The target is an MPN domain-containing protein from Vanrija.

Target sequence: MAPTLSAAAYAVPLLHAAAHPSSTVSGLLLGPSAGEVTDAVPLVHRYGSLSPTTELGIDLVTAHASTRGLKVVGFYEAREGGETALSRWGEKAASAVGGLWLVVCCSGCRRVGLAAHDTPQASTDVTFPPETVRAGALTLIRRDRAHASLRDLDDHLDDARVEWLENKAVKAAIAKLQ

Starting minibinder sequence: PSEREEYEMVFEGLLRLFRGVVEVPPGELEYYRRAIRRALEELQDPELEREAERAFRAWEAARQ

The two are predicted to dock like this:
């Protein structure tokens, strides 16, 4: 059976890319099992996916996921240039994390108009959320600017008070799409 | 920025975070220390190494 992506697992990587349209971003996918991806945690929007920051992020997110009965089940990247394959750094990070990887292409966030190739590439076939959820995630970006509120580990490095593991307000907005 | 400049920025951010972290579960402190030392390995800068050691000692002293 193909792994399933929840609304949050789909939308958080997309919003993360939208928040940093001129950068490569990456983060982690969470779930109770490899077959059920239920959440995502944004990590970095600066270079160096296997940097000390990413290593810290994997450790912190793994500990956090455990308190919620979840595991790190994958890795995602959205490349600065819109490429559909993992970067060289992304390949190393995905290998270290294991499990599923996604390459998110947010061409609509970088260009006027809709891009023909907004479907993520994945290491295996995955079941994406319904079209209504996928269209709603774009509306969260374009109309609501929800991505402006999303915080990652890099933001936490700049300000220890920044909450980045749950992003509750953003998650609540995404939950309304279901 | 160059790769070295990226590691310098990462080191500075990690150390700032380490100094600002007030409550850390005991097992998680080592994740921060390890990340800082990973950045130091790439930088090979004795001054930064001393700065990190001072921060580690200050943290320990404040908890005793």
């Amino acid at each position: 059976m193909a792994p399933t992506l929840s609304a949050a697992a789909y939308a958080v990587p997309l919003l993360h890319a939208a928040a940093h349209p001129s950068s490569t971003v990456s983060g982690l996918l969470l779930g109770p099992s490899a077959g059920e991806v239920t959440d995502a945690v944004p990590l970095v929007h600066r270079y160096g996916s296997l940097s000390p920051t990413t290593e810290l992020g994997i450790d912190l997110v793994t500990a956090h996921a455990s308190t919620r009965g979840l595991k790190v089940v994958g890795f995602y990247e959205a490349r600065e240039g819109g490429e559909t394959a993992l970067s060289r750094w992304g390949e190393k990070a995905a290998s270290a994390v294991g499990g599923l990887w996604l390459v998110v292409c947010c061409s609509g966030c970088r260009r006027v108009g809709l891009a023909a190739h907004d479907t993520p590439q994945a290491s295996t076939d995955v079941t994406f959320p319904p079209e209504t959820v996928r269209a709603g995630a774009l509306t969260l970006i374009r109309r609501d600017r929800a991505h402006a509120s999303l915080r990652d580990l890099d933001d936490h490095l700049d300000d220890a008070r920044v909450e980045w593991l749950e992003n509750k307000a953003v998650k609540a907005a995404i939950a309304k799409l279901q | 920025p160059s790769e070295r400049e990226e590691y310098e920025m990462v080191f500075e951010g990690l150390l700032r975070l380490f100094r600002g972290v007030v409550e850390v579960p005991p097992g998680e402190l080592e994740y921060y220390r390890r990340a800082i030392r990973r950045a130091l390995e790439e930088l090979q800068d004795p001054e930064l190494e001393r700065e990190a050691e001072r921060a580690f000692r200050a943290w320990e002293a404040a908890r005793q």

All structures and binding effects here are computed predictions rather than measurements.

Would the G13→K/L17→I variant bind the target more weakly than the starting design, or more strongly? More strongly, the prediction says. Both swaps sit in the binder's first helix. G13 has no side chain to offer, whereas lysine lies along target L157 and takes over from binder R16 in a salt bridge with target D158, despite the like charge of target R46 nearby. I17 keeps leucine's contact with target L157 but gives up H156 and A160. In the second helix, binder Y32 gains a hydrogen bond to target H156 and binder E28 meets target L60. Lysine's reach may explain the gain, though neither swap is tested alone. This variant becomes the reference, the design to beat.

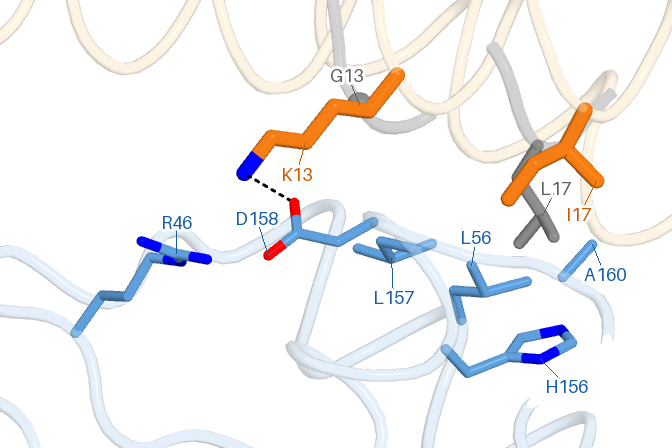
L17→I and G13→K near target R46, H156, L157 and D158, with old side chains in gray, new ones in orange and target residues in blue. Here and below, any dashes link polar atoms that lie close in one sampled model; a bond that most other predictions lack is treated as absent in the text.

Is V10→Q/Y31→R/R34→H/A39→E expected to increase the binder's affinity? No, a large decrease is expected, and the model cannot place the variant reliably. In the reference, V10 touches target L50, while Y31 leans on target D59 and R34 forms a salt bridge with it. Histidine is shorter and mostly neutral, so it probably cannot keep that bridge. The swaps at 10 and 39 also put polar groups near the target's nonpolar L50 and P52.

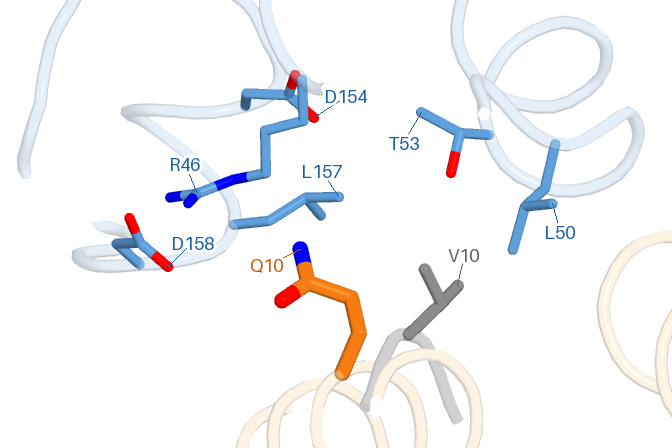
V10→Q, with the variant laid onto the earlier design's pose, near target R46, L50, T53 and L157.

Does E23→Q/Y31→W/R34→A/R38→Y weaken or strengthen binding? It is predicted to weaken it sharply, leaving no trustworthy pose. Loop residue E23 normally rests against target A160 and R161, and Y31 against D59, but the likelier trouble is charge. Binder R34 and R38 pair with target D59 and E55, and neither alanine nor tyrosine can form those salt bridges.

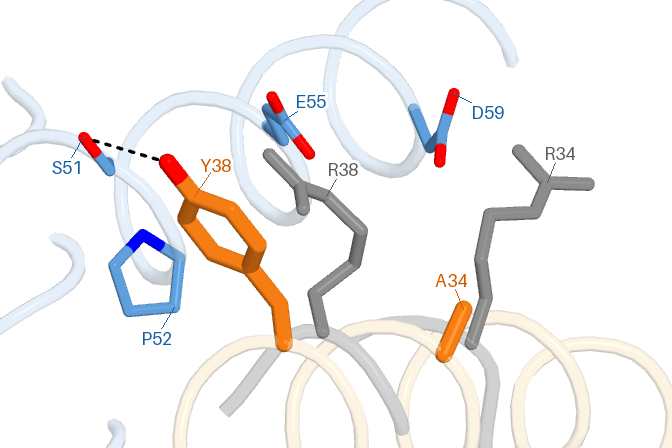
R38→Y and R34→A beside target S51, P52, E55 and D59.

Is the E6→M/M9→Q variant a stronger binder? No, it is modelled as a far weaker one. Locally, the swaps in the first helix look helpful: M6 keeps glutamate's contact with target Y47 and adds S51, and Q9 reaches Y47 where methionine had no steady partner. Elsewhere, though, binder Y7, I17 and R38 lose their hold on target L50, L157 and P52, respectively. The binder may be settling differently, and fresh contacts from its V24 and Y31 apparently do not compensate.

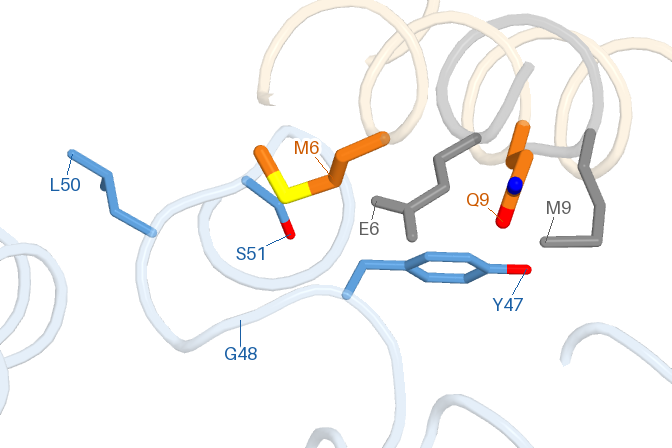
E6→M and M9→Q beside target Y47, L50 and S51.

Would trading the reference for I17→F/E23→D/Y31→M/R38→K improve our hit? No, the prediction is a setback. F17 spreads across target H156, L157 and A160, and M31 adds target L60 to its contact with D59. But the shorter D23 lets go of target A160 and R161. K38 keeps the salt bridge to target E55 while losing arginine's hydrogen bond to S51 and contact with P52. Those losses may outweigh the added hydrophobic contact.

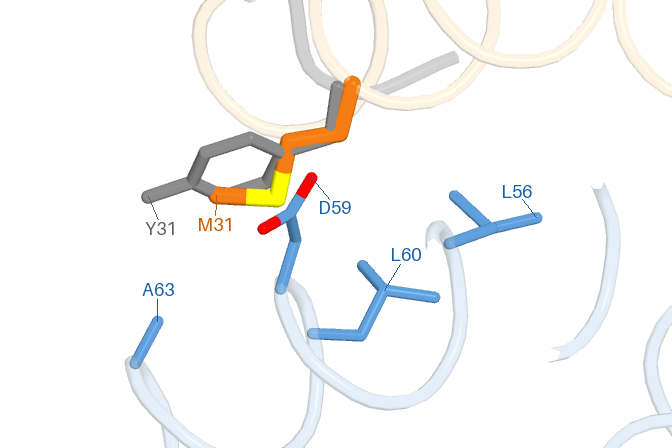
Y31→M next to target L56, D59, L60 and A63.

Is R16→W/Y32→H an upgrade over the reference for binding? No, it computes as a steep downgrade, with no dependable placement. In the reference, R16 hydrogen-bonds to the backbone of target L157, and Y32 covers target L56 and L60 while hydrogen-bonding to H156. Tryptophan may not reproduce arginine's bond, and the smaller, more polar histidine is probably a poor cover for two leucines.

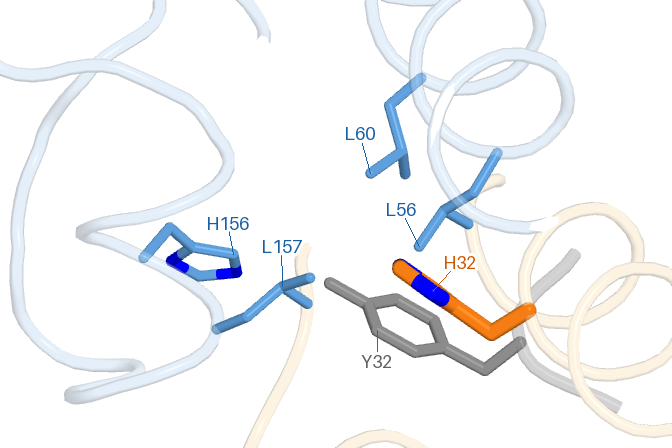
Y32→H, with the variant laid onto the earlier design's pose, among target L56, L60, H156 and L157.

Would E6→M/M9→Q/Y31→A/A39→V bind more weakly than the reference, or more strongly? More strongly, by prediction. M6 now nestles against target Y47 and L50, and Q9 both touches Y47 and hydrogen-bonds to it. In the second helix, V39 meets target P52, which alanine only grazed, while A31 gives up tyrosine's contact with target D59 and merely brushes the surface.

The first two swaps fared badly on their own, so Y31→A, A39→V or both make the difference. Perhaps less bulk at 31 and more at 39 seat the helices better. All four swaps carry forward into the new reference.

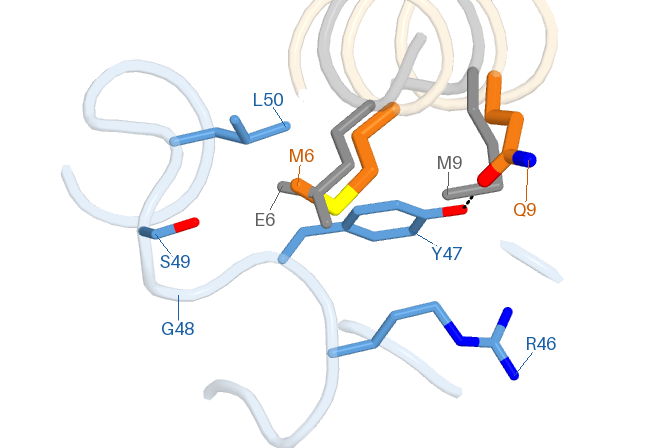
E6→M and M9→Q along target R46, Y47, S49 and L50.

Is M6→E/Y7→W/Q9→E/R38→K expected to raise affinity? No, a large drop is expected. Both E6 and W7 lose contact with target L50, although E9 preserves the hydrogen bond to target Y47. K38 again holds target E55 but misses S51 and P52. Uncovering that leucine and losing arginine's extra contacts are plausible costs.

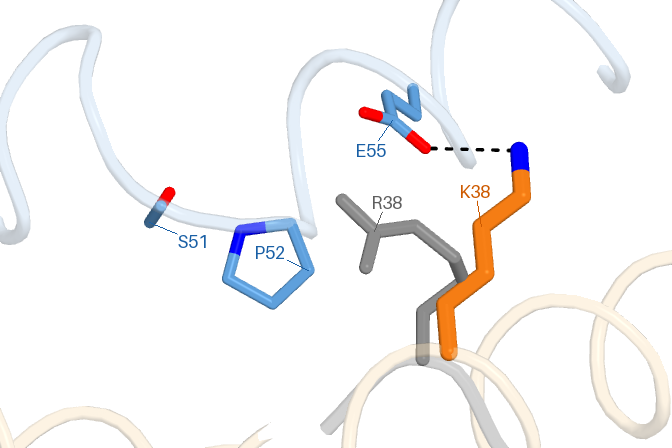
R38→K beside target S51, P52 and E55.

Does Y7→I/E28→D/Y32→L/R34→M weaken or strengthen binding? It weakens it greatly in the model, which finds no convincing fit. Binder Y7 normally spans target L50 and P52, and E28 reaches target L60; both replacements are shorter. Leucine at 32 cannot hydrogen-bond to target H156, and methionine at 34 has no charge for target D59. Any of these could contribute.

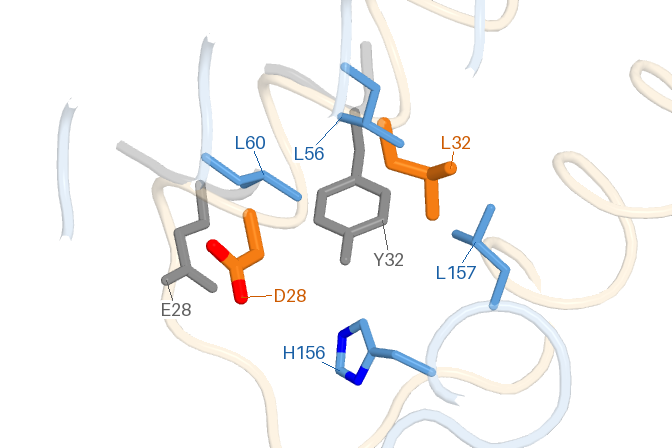
Y32→L and E28→D near target L56, L60, H156 and L157.

Is M6→Q/E28→A/A35→Q/R38→V a stronger binder? No, it is predicted to be much weaker. Q6 still touches target Y47 and L50, and Q35 extends alanine's contact with target L56 to P52 and E55. However, A28 hardly reaches target L60, and V38 forfeits both the salt bridge to target E55 and the hydrogen bond to S51. Losing the arginine is a likely cost, though it is not isolated here.

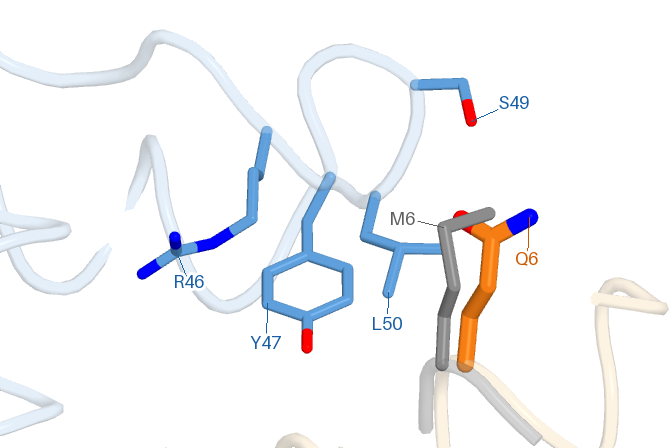
M6→Q near target R46, Y47, S49 and L50.

Would moving to L14→K/I17→L/E28→L/Y32→N improve our hit? No, it is a major predicted setback, and the pose is uncertain. Binder L14 sits just off target L56 and L157, so lysine may bring a charge into greasy surroundings. Asparagine is probably too small to replace Y32 over target L56 and L60. The leucines at 17 and 28 look milder, replacing residues that touch target H156 and L157, and L60, respectively.

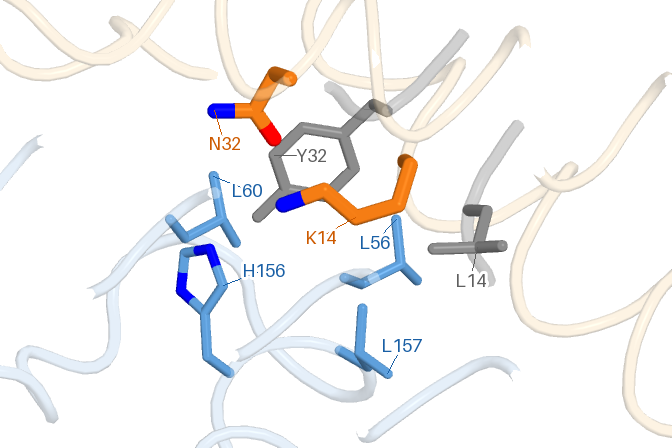
L14→K and Y32→N, with the variant laid onto the earlier design's pose, near target L56, L60, H156 and L157.

Is V24→A/E28→I an upgrade for binding? No, it is predicted to be a sideways move. Loop position 24 has no steady target partner with either residue, and I28 rests on target L60 just as glutamate does. That contact seems to need only a stretch of nonpolar carbon, which both provide. The reference stays as it is.

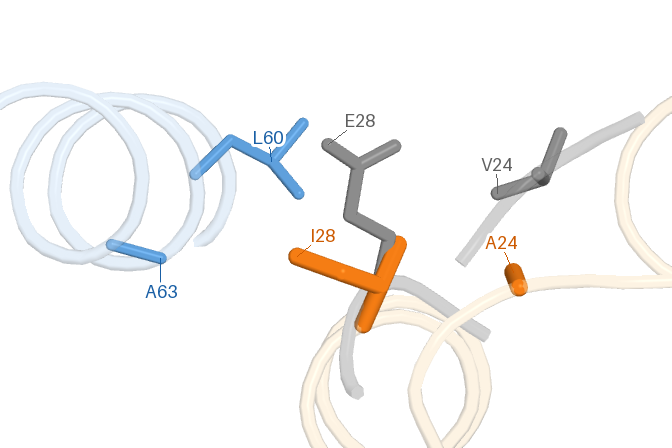
E28→I and V24→A, shown with target L60 and A63.

Would Q9→N/R34→Q bind more weakly or more strongly? Far more weakly, according to the model. Asparagine, one carbon shorter than glutamine, loses the hydrogen bond to target Y47, and binder K13 loses its own bond to that tyrosine. Neutral Q34 scarcely reaches target D59. Binder R38 picks up a salt bridge to D59 but drops its hydrogen bond to target S51. Two modest swaps thus appear to unsettle polar contacts on both helices.

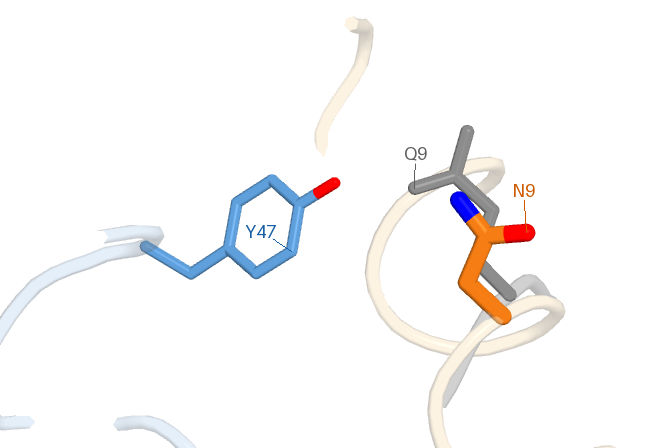
Q9→N beside target Y47.

Is Q9→Y/V10→A/L14→A/R34→K expected to increase affinity? No, a large decrease is expected. Y9 gains plenty, hydrogen-bonding to target R46 and D154 and touching Y47, T53 and L157, while K34 keeps the salt bridge to target D59. But A10 trades target Y47 for P52, A14 has no steady contact, binder Y7 leaves target L50, and neither position 9 nor binder K13 hydrogen-bonds to Y47 any longer. A bulky ring beside two trimmed side chains may shift the first helix.

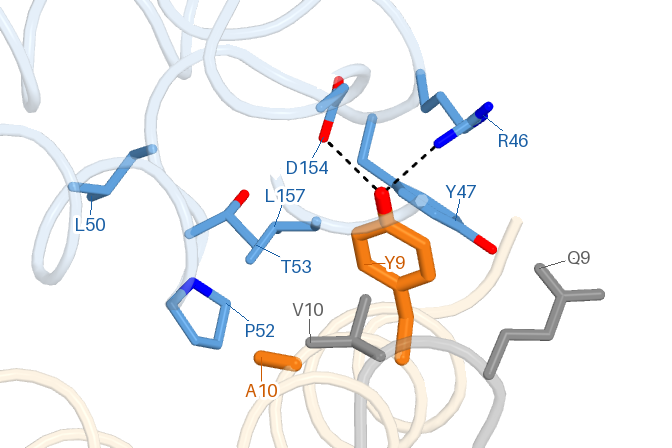
Q9→Y and V10→A among target R46, Y47, P52, T53, D154 and L157.

Does E3→N/I17→V/V22→T/A35→K weaken or strengthen binding? It is predicted to weaken it severely, with no credible pose. Binder E3 and V22 have little or no contact to lose, while valine shortens the side chain that meets target H156 and L157. A35 sits directly against target L56, where a long, charged lysine may not fit.

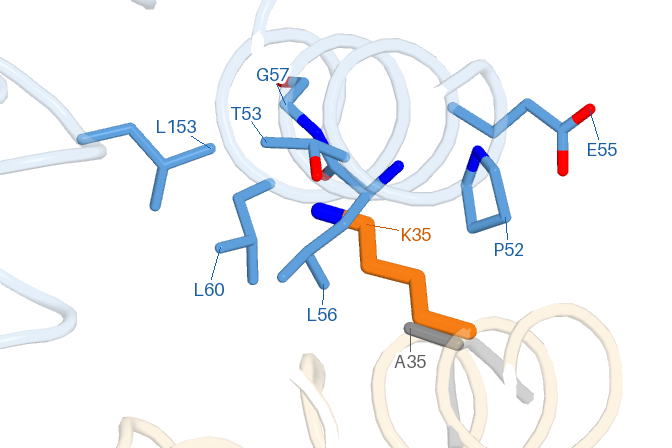
A35→K, with the variant laid onto the earlier design's pose, near target P52, T53, E55, L56 and L60.

The best design overall carries E6→M/M9→Q/G13→K/L17→I/Y31→A/A39→V. It is predicted to bind far better than the starting design, with a confidently modelled interface.

Final sequence: PSEREMYEQVFEKLLRIFRGVVEVPPGELEAYRRAIRRVLEELQDPELEREAERAFRAWEAARQ

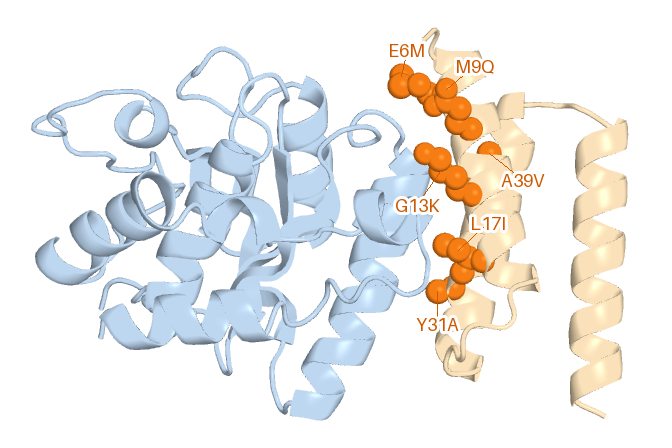
The whole final complex, with the target in pale blue, the binder in pale orange and side chains that differ from the start as orange spheres.

What does this target want from a binder? Since swaps always came in groups, single-position lessons are inferences. On the first helix, the predictions favor M6, Y7 and V10 covering target Y47, L50 and P52, with glutamine at 9 long enough to hydrogen-bond to Y47. Lysine at 13 links target Y47, L157 and D158, and hydrophobic I17 meets target H156 and L157.

On the second helix, they favor tyrosine at 32, which covers target L56 and L60 and hydrogen-bonds to H156, and arginines at 34 and 38 facing target D59 and E55. Alanines at 31 and 35 and valine at 39, against target P52, complete the fit. Position 28 appears to accept either glutamate or isoleucine.

The predictions argue against replacing Y32 or either of those arginines, even with lysine, and against long side chains at 35, shortening Q9 or uncovering target L50. Extra contacts at one position are no guarantee of better predicted binding when the rest of the interface loses its grip.